Student: How does a binder grip a site where exposed methionines and aromatic rings lie among charged side chains? Our target is an AraC effector-binding domain-containing protein from Actinomycetes.

Target: MSSEITAETAPTRLVAGLDFSTTMATLPVDMTDAIHSLVEQIAAADITAAGPLMAVYAEAMHPDRPWKCEVCLPITKPFTGHPTLRSHELVGGLVATITHVGSYDGLKATYNQLFDWFSEHGHTYAGAPREIYLNSPDEVAEDQLLTTIEMPVVLARS

Starting binder, a 65-residue minibinder: MTEEEVEDKYSDLIFILRMNEPESEAGKRYEKALKEPDPKIKIELILDVLKEEYPEEFEELLKEQ

Tutor: It must cover the greasy surface while accommodating the charges. All structures and outcomes here are a model's predictions, not measurements. Mutations are always in the binder, and the residues they contact are the target's.

Student: The starting design is our running best. E23 has no steady contact, and E31 grazes S119. Verdict on E23F/E31H?

Tutor: Predicted neutral. F23 lies against A58, E59, A60 and A128, and H31 brushes H123, but binder M19 loses P129. Extra contact need not bring a gain.

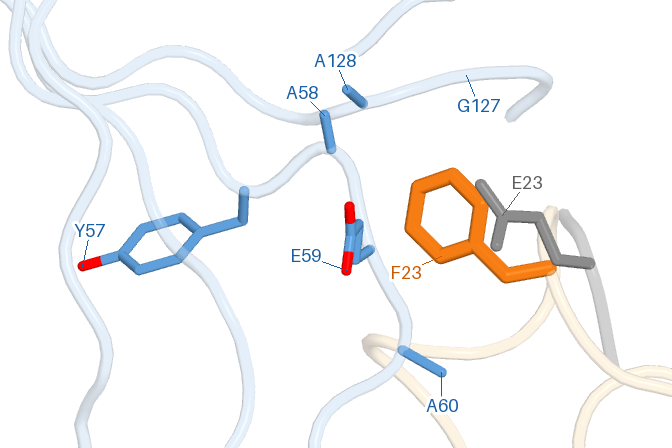
E23F near target A58, E59, A60 and A128, with the old side chain gray, the new orange and target residues blue. In every panel, a dashed line is a polar contact in that particular model; a bond that most other predictions lack is treated as absent in the text.

Student: I16 touches M24, M61 and P63; E57 touches P63 and the like-charged D64. Should I16M/E57V bind worse than the running best?

Tutor: No, it should bind about the same. M16 adds H62, and V57 keeps both neighbours without the charge, to no net benefit.

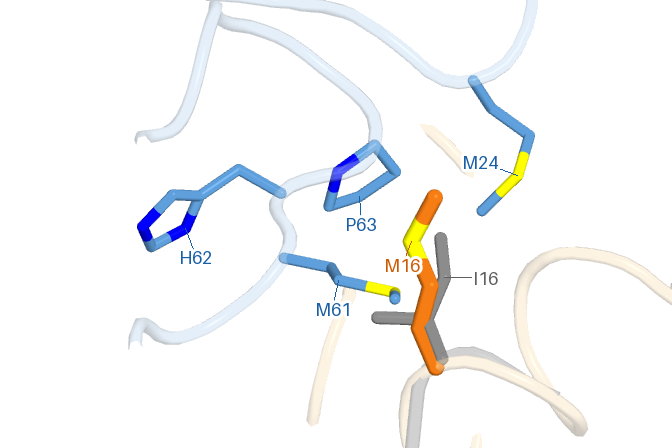
I16M with target M24, M61, H62 and P63.

Student: N20, in the first helix, rests on A60 and M61 and hydrogen-bonds to the M61 backbone. How would N20L fare?

Tutor: Likely worse. Leucine touches E59 and M61 but cannot form that bond, and binder F15 loses M24. A branched, greasy group may fit this loop poorly.

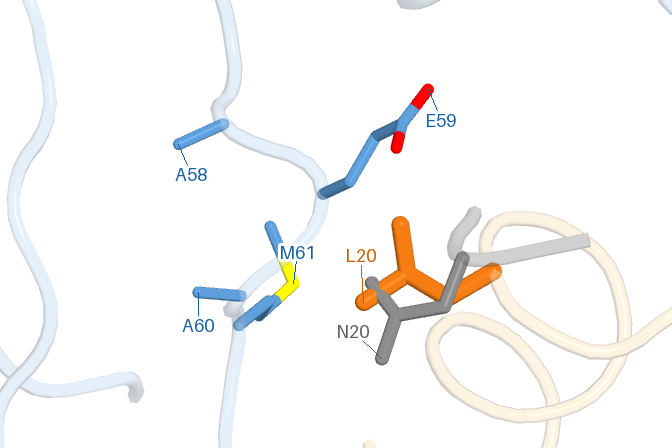
N20L beside target E59, A60 and M61.

Student: F15 nestles among M24, K108, Y111 and F115. R18 lies on F115, bonds to its backbone and forms a salt bridge with D116. Does F15Y/R18V help or hurt?

Tutor: It is predicted to hurt badly. The model cannot place this candidate reliably, so contacts cannot apportion the blame.

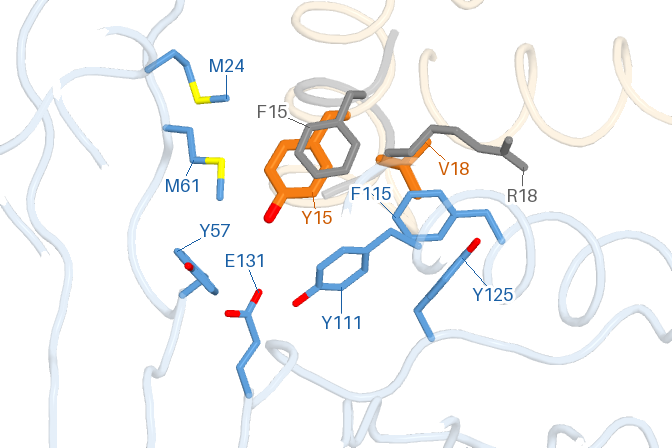
F15Y/R18V with target M24, M61, Y111 and F115.

Student: Rate R18V alone, replacing that partner of F115 and D116: positive, negative or null for affinity?

Tutor: Strongly negative, most likely. The binder shifts pose, with V18 against M61. Arginine's reach and charge probably anchor the helix. Since this mutation suffices for a large loss, F15Y remains unjudged.

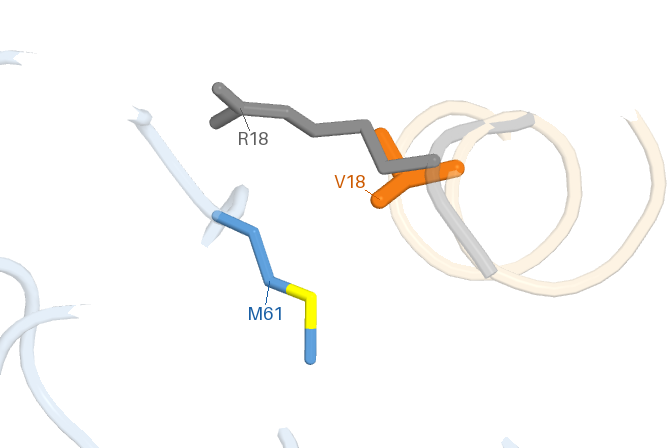
R18V near target M61, with the old binder laid onto the new pose.

Student: D12 forms a salt bridge with K108. Verdict on D12Q?

Tutor: Neutral, by prediction. Glutamine trades the bridge for contact with M24, so the charge seems replaceable.

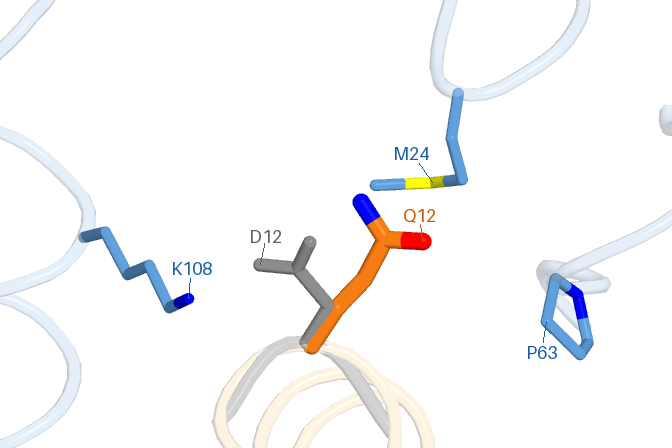
D12Q with target M24, P63 and K108.

Student: N20 holds the A60 and M61 loop, and Y54 leans on P63. Should N20G/Y54F weaken binding?

Tutor: No, it should be about level. F54 keeps P63, while G20 has no steady contact. Asparagine's hydrogen bond looks dispensable here, so leucine's trouble may be its shape.

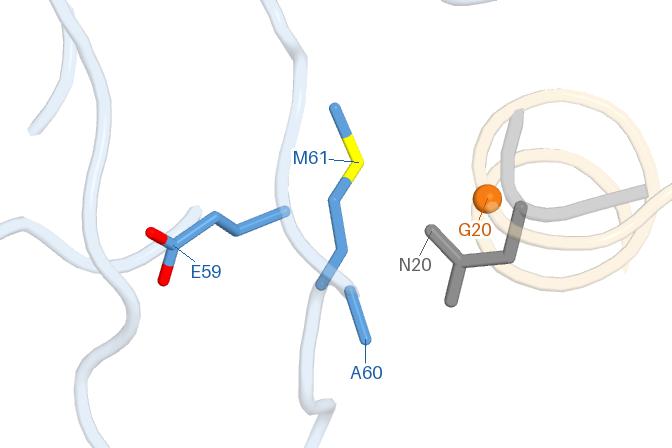
N20G beside target E59, A60 and M61.

Student: How would N20L/E23Q fare, changing that same loop contact and the unengaged E23?

Tutor: Likely worse. L20 again meets E59 and M61, and Q23 stays free. Binder M19 gains M151 but loses target Y57 and M61, and binder F15 loses K108. Leucine may be displacing the helix.

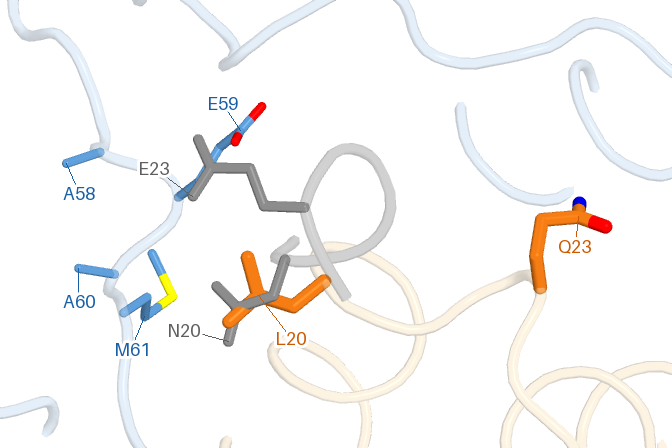
N20L/E23Q with target A58, E59, A60 and M61.

Student: Binder E57, in the fourth helix, touches P63 and sits close to D64. Does E57A help or hurt?

Tutor: It is predicted to help, and becomes the running best. Alanine keeps P63 and presumably relieves repulsion from D64. Valine also removed the charge, without gain alongside I16M, so small size may matter too.

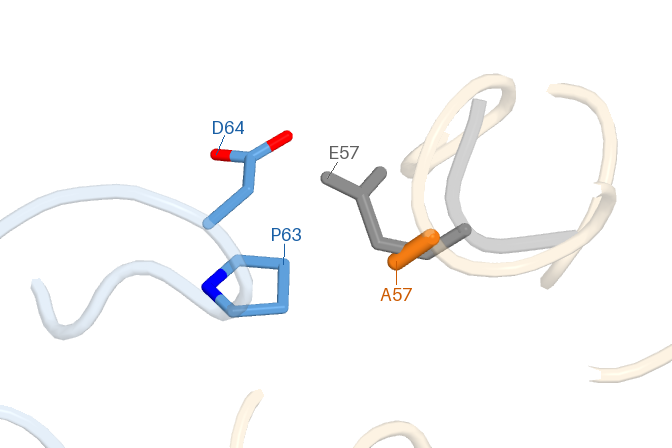
E57A beside target P63 and D64.

Student: Neither Y10 nor Y30 steadily touches the target. How do you rate Y10F/Y30L?

Tutor: Positive, most likely, and both carry forward with E57A. Neither new residue makes steady contact. Elsewhere, binder D12 gains M24, R18 a backbone hydrogen bond with Y125, and K35 a bond to S119, while other contacts lapse. The effect may be indirect, and neither mutation can be credited alone.

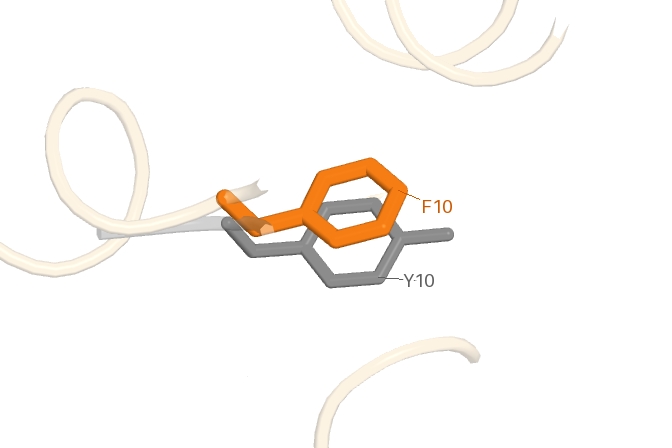
Y10F, with no target residue near enough to draw.

Student: E3 makes no steady contact; I16 covers M24, M61 and P63. Verdict on E3P/I16M?

Tutor: Computed as neutral. P3 stays clear and M16 again adds H62. Either hydrophobic side chain seems adequate at 16.

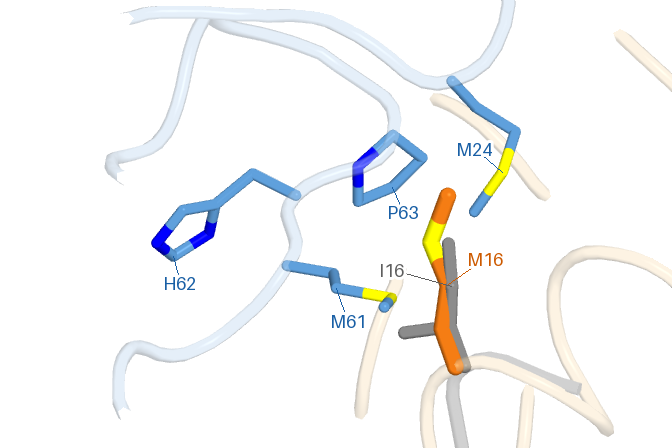
I16M among target M24, M61, H62 and P63.

Student: L47, in the third helix, has no steady target contact. Should L47K bind worse?

Tutor: No, about the same is expected. Lysine makes none either, which probably explains the tolerance.

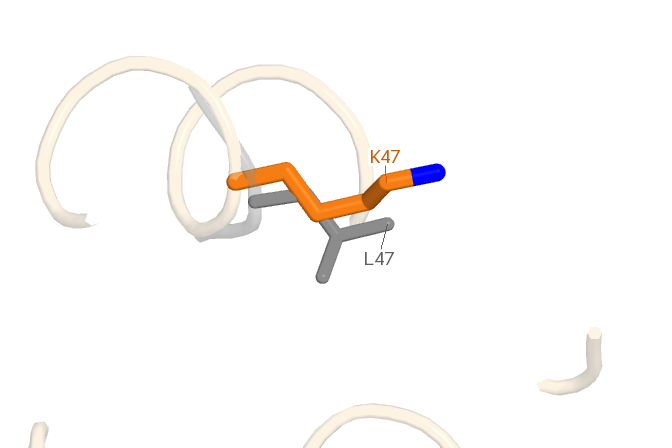
L47K, with no target residue near enough to draw.

Student: I14 is unengaged, while I16 sits on M24, M61 and P63. How would I14L/I16M fare?

Tutor: Likely on par. L14 stays off the target, M16 reaches H62, and gains and losses elsewhere apparently balance.

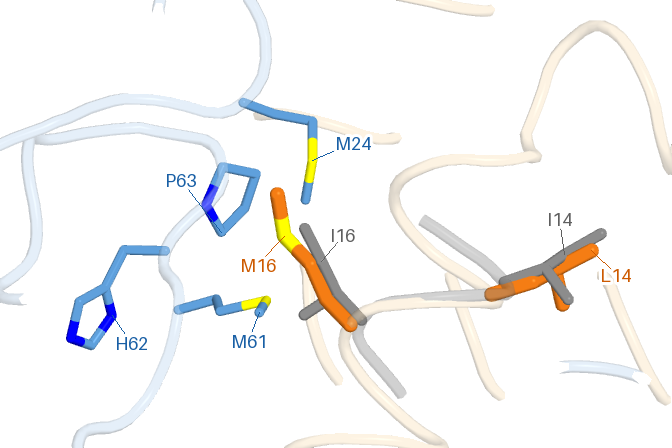
I14L/I16M with target M24, M61, H62 and P63.

Student: M19 reaches M61, Y111, F115 and P129, and P22, in the following loop, rests on Y125. Does M19L/P22D help or hurt?

Tutor: It hurts, the model suggests. L19 misses Y111, and D22 only skims Y125. Leucine's shorter reach or a charge replacing proline's ring could be responsible.

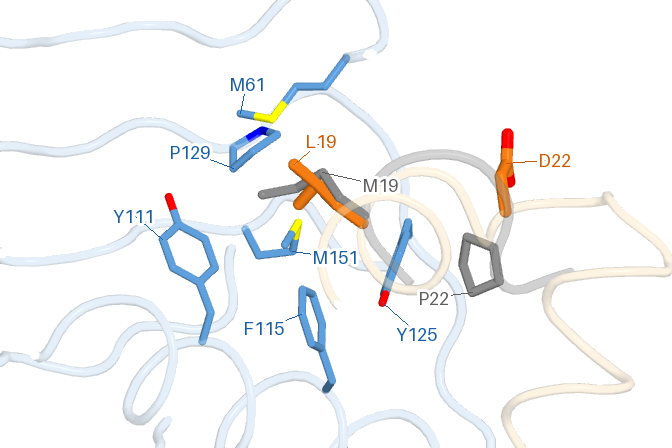
M19L/P22D with target M61, Y111, F115, Y125 and P129.

Student: I14 and E53 both lack steady target contacts. What is your rating for I14L/E53R?

Tutor: Probably positive, so both join the running best. Neither new residue engages the target, so contacts don't explain it. I14L brought no gain alongside I16M, which hints at E53R, but no candidate isolates it.

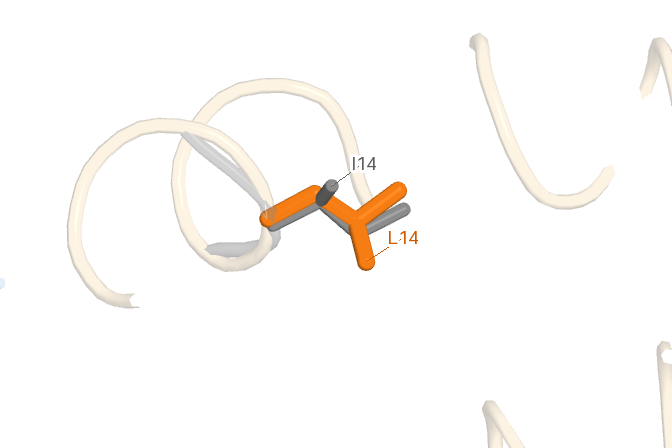
I14L, with no target residue near enough to draw.

Student: F15 now touches M24, M61, K108, Y111 and F115. Verdict on F15E?

Tutor: Severely detrimental, by prediction. Glutamate pairs with K108 but gives up the ring's packing, and binder S11 loses its bond to K108. A salt bridge evidently cannot replace that hydrophobic contact.

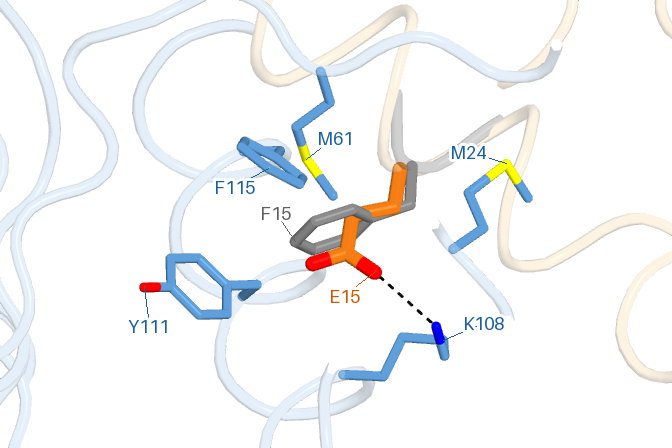
F15E among target M24, M61, K108, Y111 and F115.

Student: N20 still bonds to the M61 backbone, and Y54 covers P63. Should N20H/Y54A bind worse?

Tutor: Yes, worse is expected. H20 touches A60 and M61 without the bond, and A54 loses P63. Bulk at 20, the missing ring at 54, or both may be the cause.

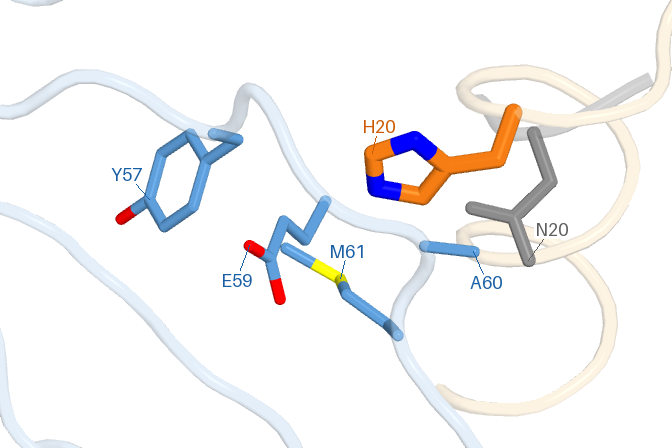
N20H with target Y57, E59, A60 and M61.

Student: K35, in the second helix, lies against S119 and bonds to its side chain and backbone. How would K35R fare?

Tutor: Likely on par. Arginine keeps a hydrogen bond to S119, so either long, basic donor seems to serve.

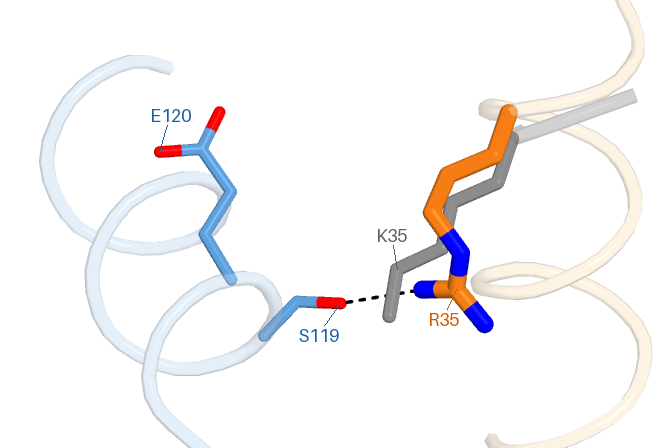
K35R beside target S119 and E120.

Student: D12 touches M24 and pairs with K108, while E31 bonds to S119. Does D12G/E31R help or hurt?

Tutor: The prediction is that it hurts greatly. G12 hardly reaches K108, R31 only grazes Y125, and binder S11, R18 and K35 each lose a hydrogen bond. Since D12Q was tolerated, the lost charge alone is an unlikely explanation. Glycine may loosen the helix, or arginine may disrupt the S119 contacts.

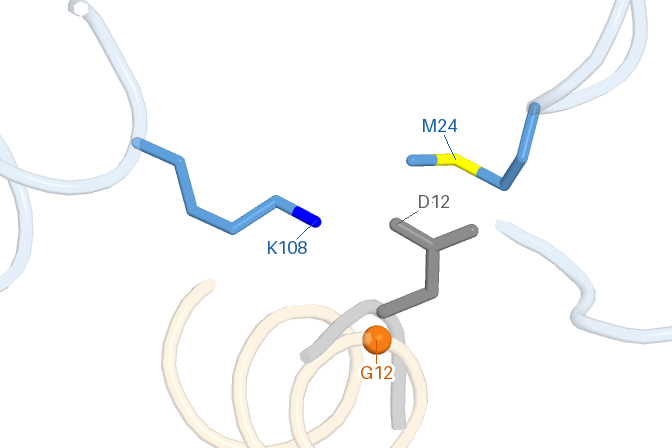
D12G near target M24 and K108.

Student: Which design comes out best overall?

Tutor: The one carrying Y10F/I14L/Y30L/E53R/E57A, predicted to bind far better than the start, with a confidently modelled interface.

Final binder: MTEEEVEDKFSDLLFILRMNEPESEAGKRLEKALKEPDPKIKIELILDVLKERYPEAFEELLKEQ

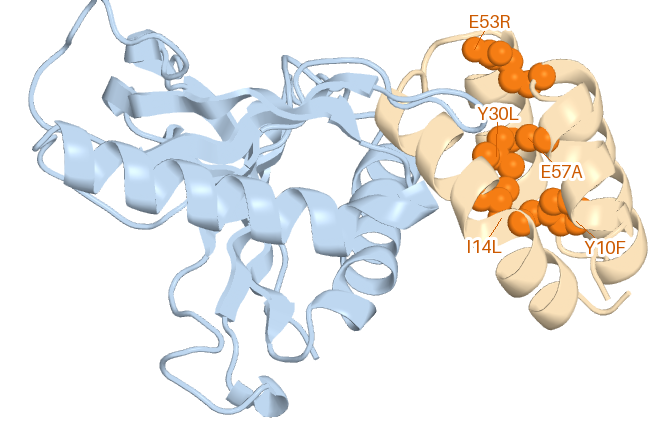
The final complex, with the target pale blue, the binder pale orange and changed side chains as orange spheres.

Student: So what does this target want from a binder?

Tutor: The predictions favor a helix laying hydrophobic side chains across target M24, M61, Y111 and F115: phenylalanine at binder position 15, isoleucine or methionine at 16 and, less certainly, methionine at 19. Arginine at 18 anchors it against target F115 and D116.

Around that core, they favor aspartate or glutamine at 12, asparagine or perhaps glycine at 20, and lysine or arginine at 35. Alanine at 57 and probably an aromatic ring at 54 suit target P63. They disfavor glutamate at 15, valine at 18, bulk at 20, an acid at 57 beside target D64, and the pairs M19L/P22D and D12G/E31R. Positions off the interface deserve attention too, since four of the five retained mutations make no steady target contact.